This site on the catalytic domain of the Escherichia coli R46 site-specific recombinase asks a binder to handle two kinds of chemistry at once. A loop carrying lysine and arginine lies between a helix and strands where hydrophobic side chains mix with more charges. Binding was never measured, and all structures and outcomes here are computed predictions.

Target: RLFGYARVSTSQQSLDIQIKGLKEAGVKASRIFTDKASGSSTDRKGLDLLRMKVEEGDVTLVKKLDRLGRDTADMIQLTKEFDAQGVAVRFIDDGISTDGEMGKMVVTILSAVAQAERRRILERTNEGRQEAKLKG

Starting antibody Fv: VH: QVQLVQSGAEVKKPGSSVKVSCKASGGTFGNRRHHWVRQAPGQGLEWMGEILSEYNDADYNQRFKGRVTITADESTSTAYMELSSLRSEDTAVYYCARPGSDDYYFAPGIWGQGTLVTVSS VL: DIVMTQTPLSLSVTPGQPASISCRSSQSLLNNIGENLLHWYLQKPGQSPQLLIYEGSNRASGVPDRFSGSGSGTDFTLKISRVEAEDVGVYYCMQDLHDTPTFGQGTKLEIK

Predicted structure:
Amino acid sequence: RLFGYARVSTSQQSLDIQIKGLKEAGVKASRIFTDKASGSSTDRKGLDLLRMKVEEGDVTLVKKLDRLGRDTADMIQLTKEFDAQGVAVRFIDDGISTDGEMGKMVVTILSAVAQAERRRILERTNEGRQEAKLKG
Amino acid sequence: QVQLVQSGAEVKKPGSSVKVSCKASGGTFGNRRHHWVRQAPGQGLEWMGEILSEYNDADYNQRFKGRVTITADESTSTAYMELSSLRSEDTAVYYCARPGSDDYYFAPGIWGQGTLVTVSS
Amino acid sequence: DIVMTQTPLSLSVTPGQPASISCRSSQSLLNNIGENLLHWYLQKPGQSPQLLIYEGSNRASGVPDRFSGSGSGTDFTLKISRVEAEDVGVYYCMQDLHDTPTFGQGTKLEIK
């Protein structure tokens, strides 16, 4: 079965554009799930409902990588969770899929990027501490 | 101006199979869901299943318990519905249907002319 | 399966008079993005069904504006403001909320 997911921070017009793109790709309106983060809310009711509905062998379409999760770590975690359910995620605009050989490569690349990002944060923190000591 | 043209009427014996074709013309094929709906004489409409051939995504009404197989051939823009183990209760007009033009992805709005399948001994 | 119940099952109307057909579903037809997945079809004598109203209240292309749909959730209504002779046939509501779409039993409209 084919499902769709769309997410925006504030713009209903951007959400409507994503929904239209998912419908154009053949996703039934009953199988499109959405989230609109407003204020400080991190609630993902649409994604949670989607995860309750999908079954092994299903495919979820998302317009772009950054529509699934907020950051790289979040996207990796969500990708792993869908993979554990046997659900492929395809990113229409990016031409990326999480199933098969491409899926293994996508997870590996995202994990490496997340690890590199974590190292840079630690390095900048250490550099700031060293700089403060020298001035101190 | 998308049109759906179905294969002709058929007379079948109980226990046999029938395969009805639905050829689409005047529009895109693989990115639209093609539905199959039947109507027994003097009765209402019953959804049988659908296919989105681009993703090989087929769904079926469980009432038919695996007797229905829906396929598509993108090279000929033709959808097929095969119903096996036919019974007299399967006598009906079988319709194919799909959503309208490229700017319109809602409920099936374009219907074939229907194919009468008569199951009798 | 979602059961769709239409009332009345038969309707006889004088030309030029209004008509109203009710459709009730056994469960809400409101999807997770706020759309009512309820559609109306007309099957004229000897013809294939034709789409009149989609998603509760939107007229399909080429459908006269005397046809209108309203309602939400479980209760929906199709209205014809002025019935014409060409409106004769059987009207069906249909839901497409989950994997097994279902139709109402039909409402036969006749002219007096």

Binder residues are marked HC (heavy chain) or LC (light chain), and unmarked residues belong to the target. Numbering runs sequentially along each chain.

In the starting model, HC Glu50, HC Asp57, HC Asp59 and LC Asp99 form salt bridges with the loop's Lys28 or Arg31, while LC Glu35 pairs with Lys23 on the helix. HC Tyr55 rests on Leu2 and Leu61, and LC Ile33 on Ile19, Ile32 and Thr34. Each mutant is built on and compared with the template, the best design so far.

HC Tyr55Phe/LC Glu35Leu probably weakens predicted binding, so the starting design remains the template. The CDR-H2 ring on Leu2 and Leu61 loses its hydroxyl, and CDR-L1 loses the carboxylate that pairs with Lys23. Leucine cannot replace that charge, a plausible cost, but the mutant has no reliable pose to check.

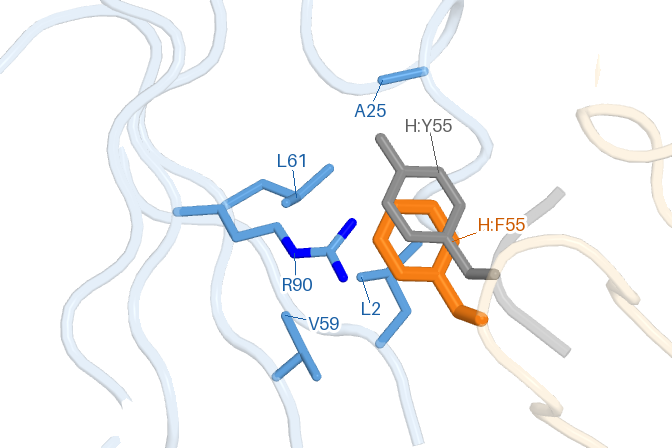
HC Tyr55Phe near Leu2, Leu61 and Arg90, with the old side chain gray, the new one orange and target residues blue. Here and below, any dashes link polar atoms that lie close in one sampled model; the discussion ignores those that don't recur across predictions.

HC Tyr55Phe/HC Phe106Leu is predicted to improve binding and becomes the template. HC Phe55 keeps Leu2 and Leu61 and adds Arg90. In CDR-H3, HC Phe106 only grazes Lys23, whereas leucine settles against Lys28 and Ala29, and HC Tyr104 gains Lys20. Either mutation could help through closer packing. The result also points to LC Glu35Leu as the likelier liability in the previous mutant.

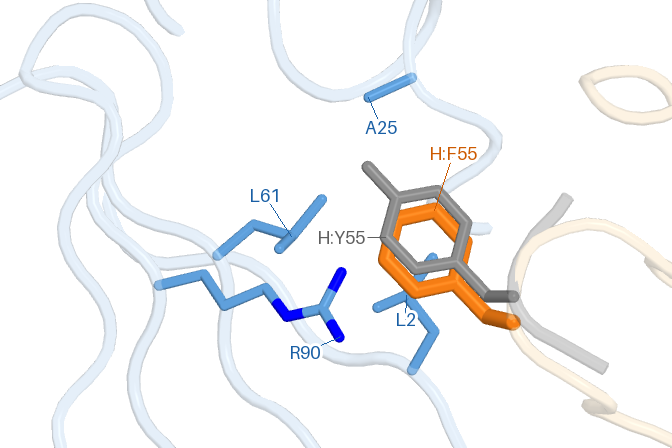
HC Tyr55Phe with Leu2, Ala25, Leu61 and Arg90.

HC Arg33Gln/LC Asn31Leu is predicted to bind far worse and is dropped. In the template, HC Arg33 of CDR-H1 lies against Lys28 and hydrogen-bonds to the Gly26 backbone, while LC Asn31 of CDR-L1 bonds to the Ala29 backbone. The mutant cannot be placed with confidence, leaving the cause unresolved.

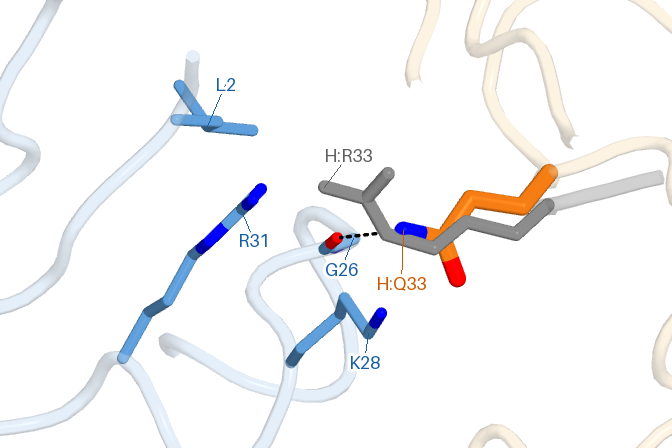
HC Arg33Gln beside Gly26, Lys28 and Arg31.

With HC Arg33Tyr/LC Asn32Ala, predicted binding is weaker, and the template stays. Tyrosine keeps the Lys28 contact and removes a positive charge near Lys28 and Arg31, but gives up the Gly26 hydrogen bond. Alanine touches Phe33 as asparagine does. Despite new contacts elsewhere, HC Asp57 loses its salt bridge to Arg31 and HC Asp59 its bridge to Lys28, so the cost may lie in this wider rearrangement.

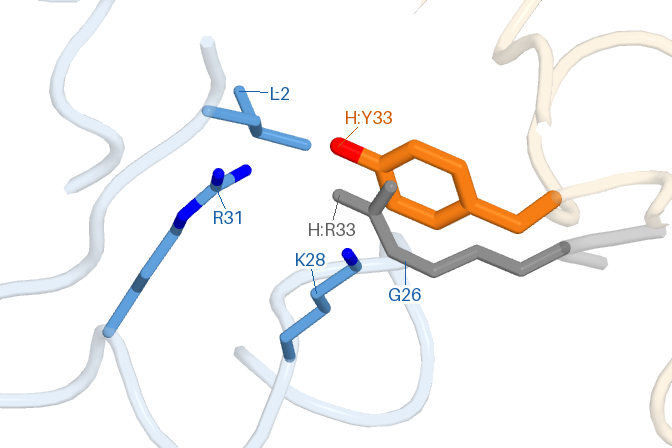
HC Arg33Tyr with Gly26, Lys28 and Arg31.

HC Tyr104Leu/LC Asn32Gly is predicted to be severely damaging and is discarded. It removes a CDR-H3 ring lying on Lys20 and Glu24, along with the CDR-L1 side chain that meets Phe33. No dependable pose emerges, so contacts cannot explain the drop.

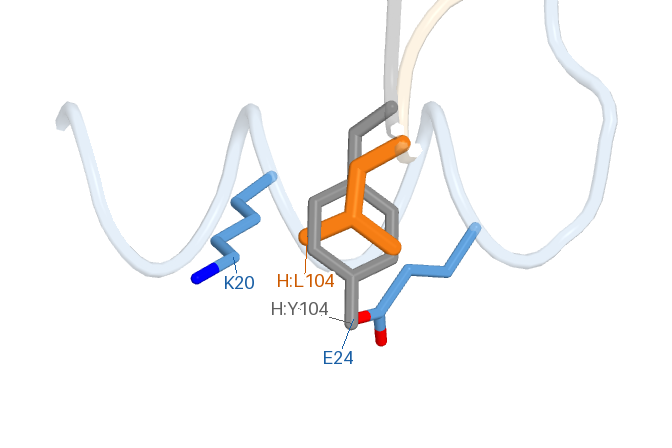
HC Tyr104Leu near Lys20 and Glu24.

HC Arg33Tyr/LC Glu35Leu is predicted to impair binding greatly and is not kept. The side chains that bond to the Gly26 backbone and pair with Lys23 are both replaced. The new pose is uncertain, but a second setback involving LC Glu35Leu fits a useful role for that acid.

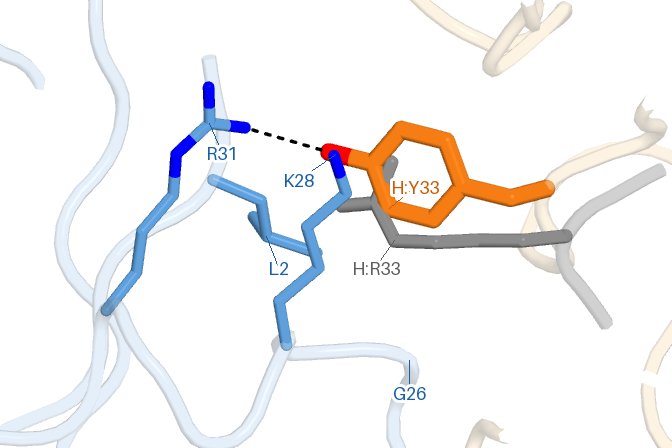
HC Arg33Tyr alongside Leu2, Gly26, Lys28 and Arg31.

For HC Phe55Leu/LC Leu37Tyr, predicted binding is weaker, leaving the template unchanged. HC Phe55 covers Leu2, Leu61 and Arg90, and LC Leu37 of CDR-L1 fits against Ala29 and Ser30. Leucine may cover too little of the first patch, or tyrosine may crowd the second, but the model is too uncertain to decide.

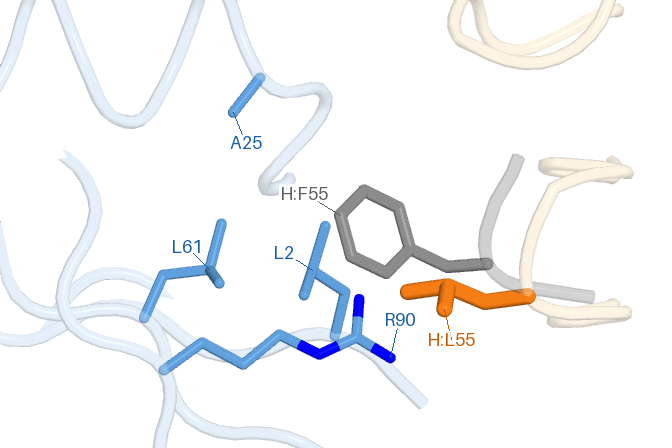
HC Phe55Leu with Leu2, Leu61 and Arg90.

HC Leu106Phe/LC Ile33Leu is predicted to bind worse and is set aside. The restored ring spreads along the loop from Gly26 to Ala29, and LC Leu33 keeps the partners of isoleucine. However, HC Phe55 loses Arg90, LC Leu37 loses Ala29, and HC Tyr104 trades Lys20 for Lys23. A larger side chain may touch more while unsettling its neighbours, though the two mutations are not separated here.

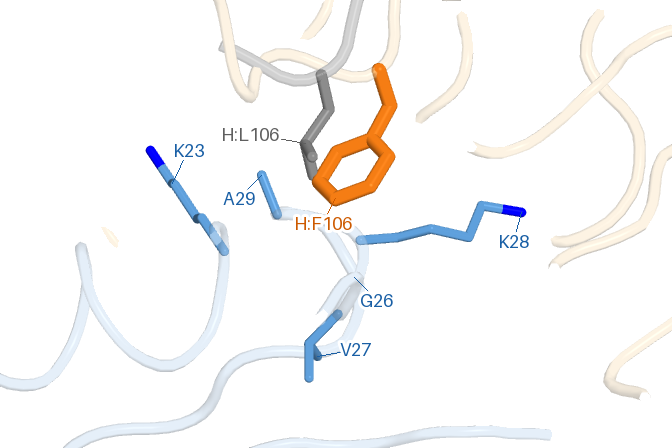
HC Leu106Phe beside Gly26, Val27, Lys28 and Ala29.

HC Asn31Thr/LC Asn31Ser is predicted to be advantageous, and both mutations enter the template. HC Thr31 in CDR-H1, like asparagine, only brushes the region around Glu24 and Gly26. LC Ser31 gives up the hydrogen bond to Ala29, while LC Ile33 gains Ala29 and loses Thr34. The smaller serine may make room for that packing, but the contacts offer no clear explanation.

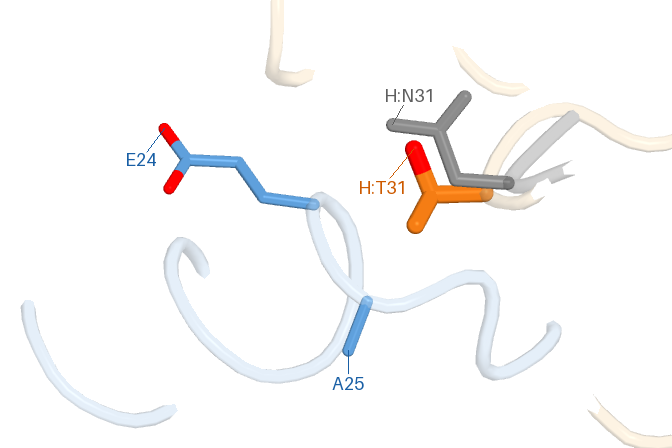
HC Asn31Thr near Glu24 and Ala25.

HC Asp103Glu/HC Leu106His leaves predicted binding about the same and is not adopted. The longer CDR-H3 acid reaches Lys20 for a salt bridge but stays near the like-charged Glu24. Histidine keeps Lys23 and Lys28, leaves Ala29 and bonds to the Val27 backbone. These gains may be offset as LC Leu97 loses its hydrogen bond to Ser30 and LC Asp99 its bridge to Arg31.

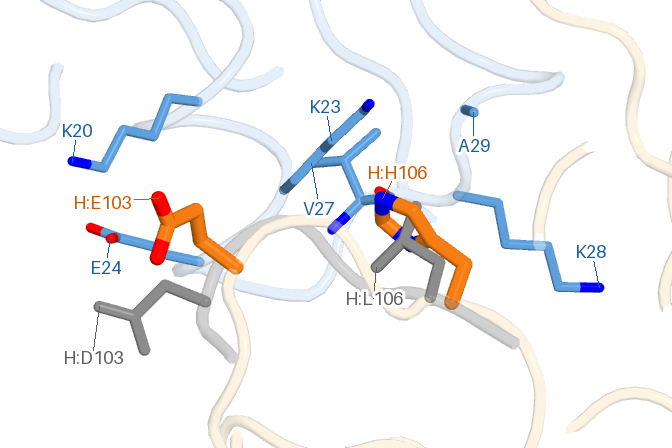
HC Asp103Glu/HC Leu106His with Lys20, Lys23, Glu24, Val27 and Lys28.

With HC Phe55Asn/LC Asn32Val, predicted binding is far weaker, and the template stands. Valine still meets Phe33, but HC Asn55 holds only Leu2 and loses Leu61. HC Leu106 also slips from Lys23, and LC Ile33 from Ile19. A small polar amide is probably a poor cover for two leucines, although valine may share the blame.

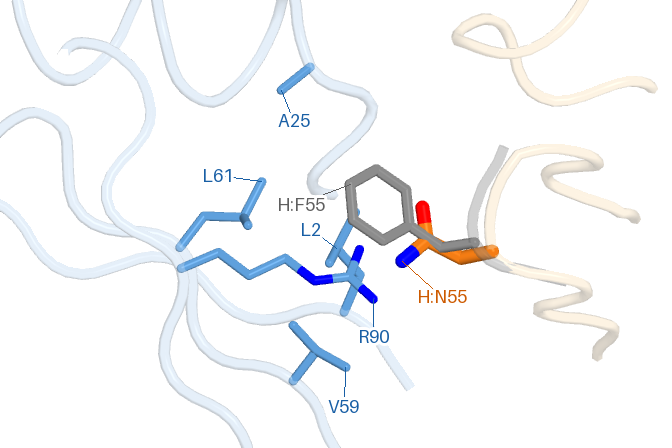
HC Phe55Asn near Leu2, Val59 and Leu61.

HC Tyr104Val/LC Leu97Asn is predicted to bind slightly better and becomes the template. Valine preserves the Lys20 contact, suggesting that a ring is unnecessary there. In CDR-L3, LC Asn97 loses the backbone hydrogen bond to Ser30 and LC Asp99 its bridge to Arg31. HC Arg32 also releases the Glu24 backbone, while HC Glu50 gains packing against Lys28. These changes do not readily explain the small gain.

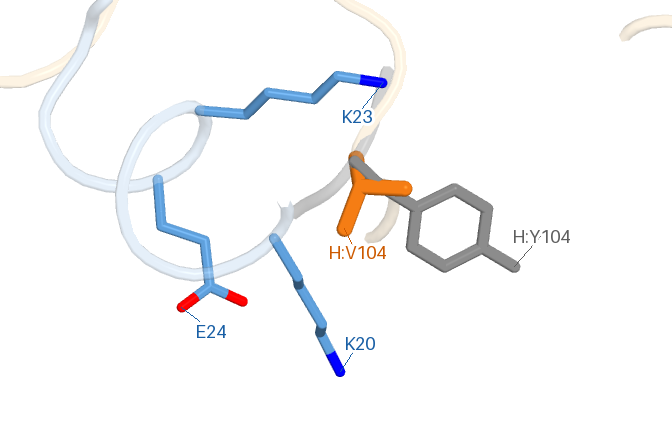
HC Tyr104Val with Lys20, Lys23 and Glu24.

LC Gly56Ala/LC Asp99Asn is predicted to be tolerated without benefit, so it is not kept. LC position 56 in CDR-L2 makes no lasting target contact either way. LC Asp99 by now only skims Lys28, and asparagine likewise skims Lys28 and Arg31, which may be why the charge is dispensable.

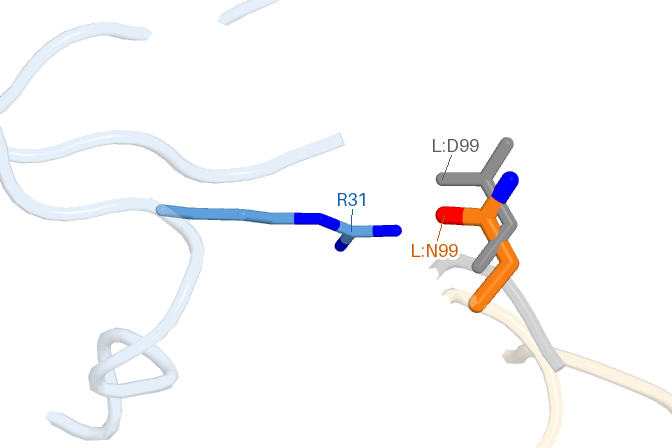
LC Asp99Asn beside Arg31.

HC Leu106His/LC Asn32Gly makes little difference to predicted binding, and the template is retained. Histidine keeps Lys23 and Lys28 and adds a hydrogen bond to the Ala29 backbone, while glycine leaves Phe33. New hydrogen bonds to Glu24 may balance the salt bridges lost between HC Asp59 and Lys28 and between LC Glu55 and Lys23.

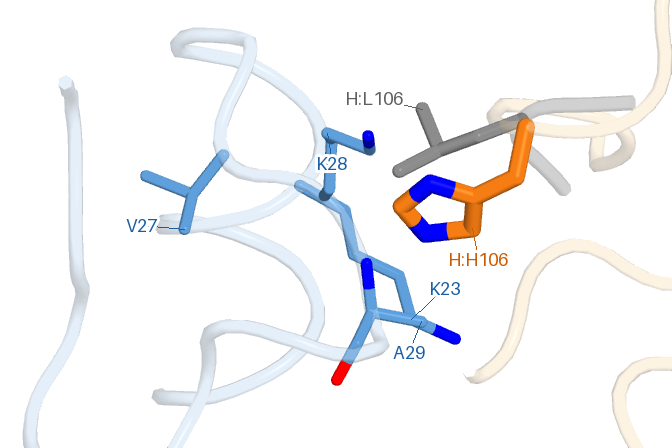
HC Leu106His with Lys23, Val27, Lys28 and Ala29.

HC Val104Leu/LC Asn32Gly is predicted to bind about as well as the template, which stays. The mutated positions lose their contacts with Lys20 and Phe33, though HC Asp103 picks up a salt bridge to Lys20. The same leucine and glycine are predicted to be very damaging on an earlier template, so their effect appears to depend on the surrounding sequence.

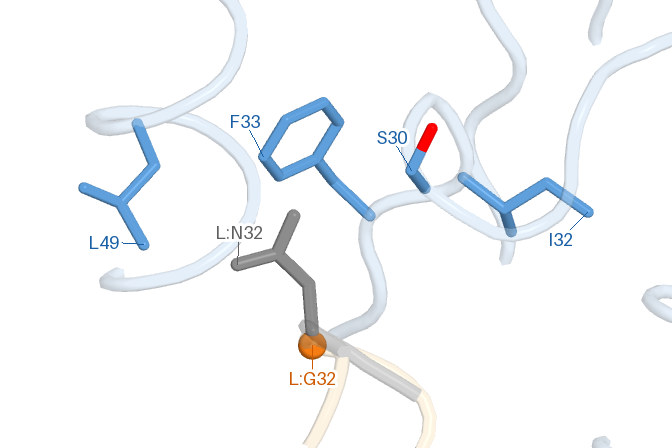
LC Asn32Gly near Ser30, Ile32 and Phe33.

LC Asn32Ala/LC Asp99Asn is predicted to be neutral and is not carried forward. Alanine maintains the Phe33 contact, and LC Asn99 has no stable partner in place of the acid's faint touch on Lys28. Neither original side chain seems essential in this template.

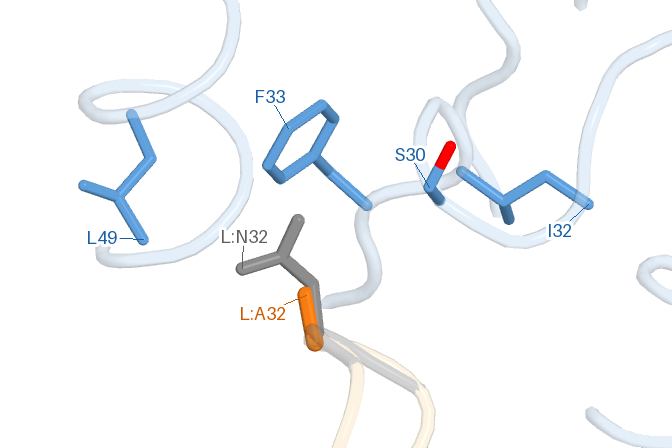
LC Asn32Ala with Ile32, Phe33 and Leu49.

With HC Arg33Tyr/HC Val104Ile, predicted binding is essentially unchanged, and so the template holds. Tyrosine again keeps Lys28 without the Gly26 hydrogen bond, and isoleucine only grazes Lys20 and Lys23. Some packing is lost elsewhere, including HC Phe55 on Leu61. Relief of repulsion near Lys28 and Arg31 may compensate here, though it does not rescue the earlier mutants carrying this tyrosine.

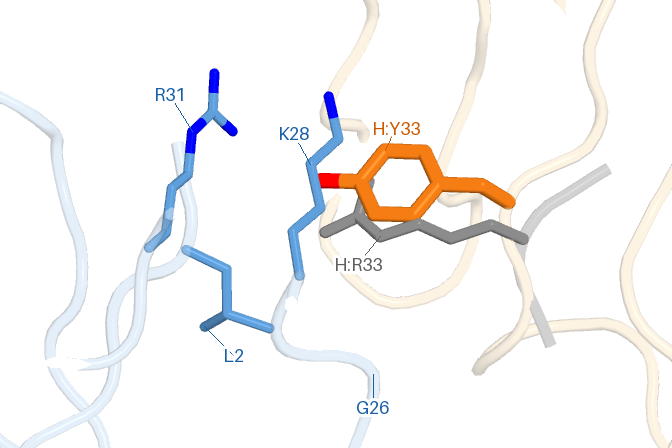
HC Arg33Tyr near Gly26, Lys28 and Arg31.

LC Asn32His/LC Asp96Asn is predicted to impair binding and is dropped. Histidine still lies on Phe33, and LC position 96 in CDR-L3 barely reaches Ser30 before or after. Only the packing of HC Glu50 on Lys28 disappears, so contacts explain little. Removing an acid near a basic surface may contribute.

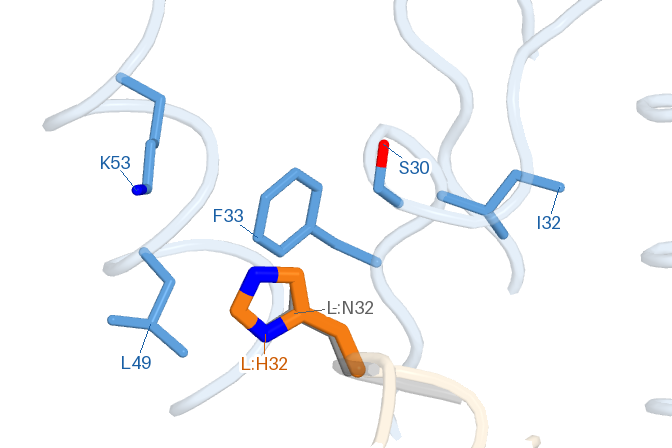
LC Asn32His with Phe33, Leu49 and Lys53.

The best design overall carries HC Asn31Thr/HC Tyr55Phe/HC Tyr104Val/HC Phe106Leu and LC Asn31Ser/LC Leu97Asn. It is predicted to bind far better than the start, with moderate confidence in the modelled interface.

Final design: VH: QVQLVQSGAEVKKPGSSVKVSCKASGGTFGTRRHHWVRQAPGQGLEWMGEILSEFNDADYNQRFKGRVTITADESTSTAYMELSSLRSEDTAVYYCARPGSDDVYLAPGIWGQGTLVTVSS VL: DIVMTQTPLSLSVTPGQPASISCRSSQSLLSNIGENLLHWYLQKPGQSPQLLIYEGSNRASGVPDRFSGSGSGTDFTLKISRVEAEDVGVYYCMQDNHDTPTFGQGTKLEIK

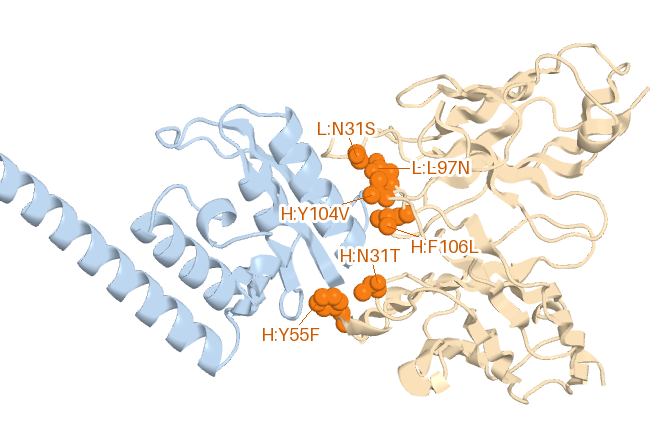
The final complex, with the target pale blue, the binder pale orange and side chains that differ from the start as orange spheres.

The predictions favor a binder that meets this target's basic residues with acids: HC Glu50 and HC Asp59 at Lys28, HC Asp59 also at Arg31, and LC Glu35 and LC Glu55 at Lys23. Around these pairs they favor well-fitted hydrophobic groups, with HC Phe55 over Leu2 and Leu61, HC Leu106 along Lys23 and Lys28, HC Val104 on Lys20, LC Ile33 on Ile19, Ala29 and Ile32, and LC Leu37 on Ala29 and Ser30. Small hydroxyl side chains suit position 31 of both binder chains, and histidine is tolerated at HC position 106. Arginine at HC position 33 and asparagine at LC position 32 remain the safer choices, since replacements are tolerated only in some settings.

The predictions argue against removing the charge of LC Glu35, replacing the ring of HC Phe55 with a smaller side chain, especially a polar one, or placing phenylalanine at HC position 106 or tyrosine at LC position 37. Because the mutations come in pairs, each of these preferences is an inference.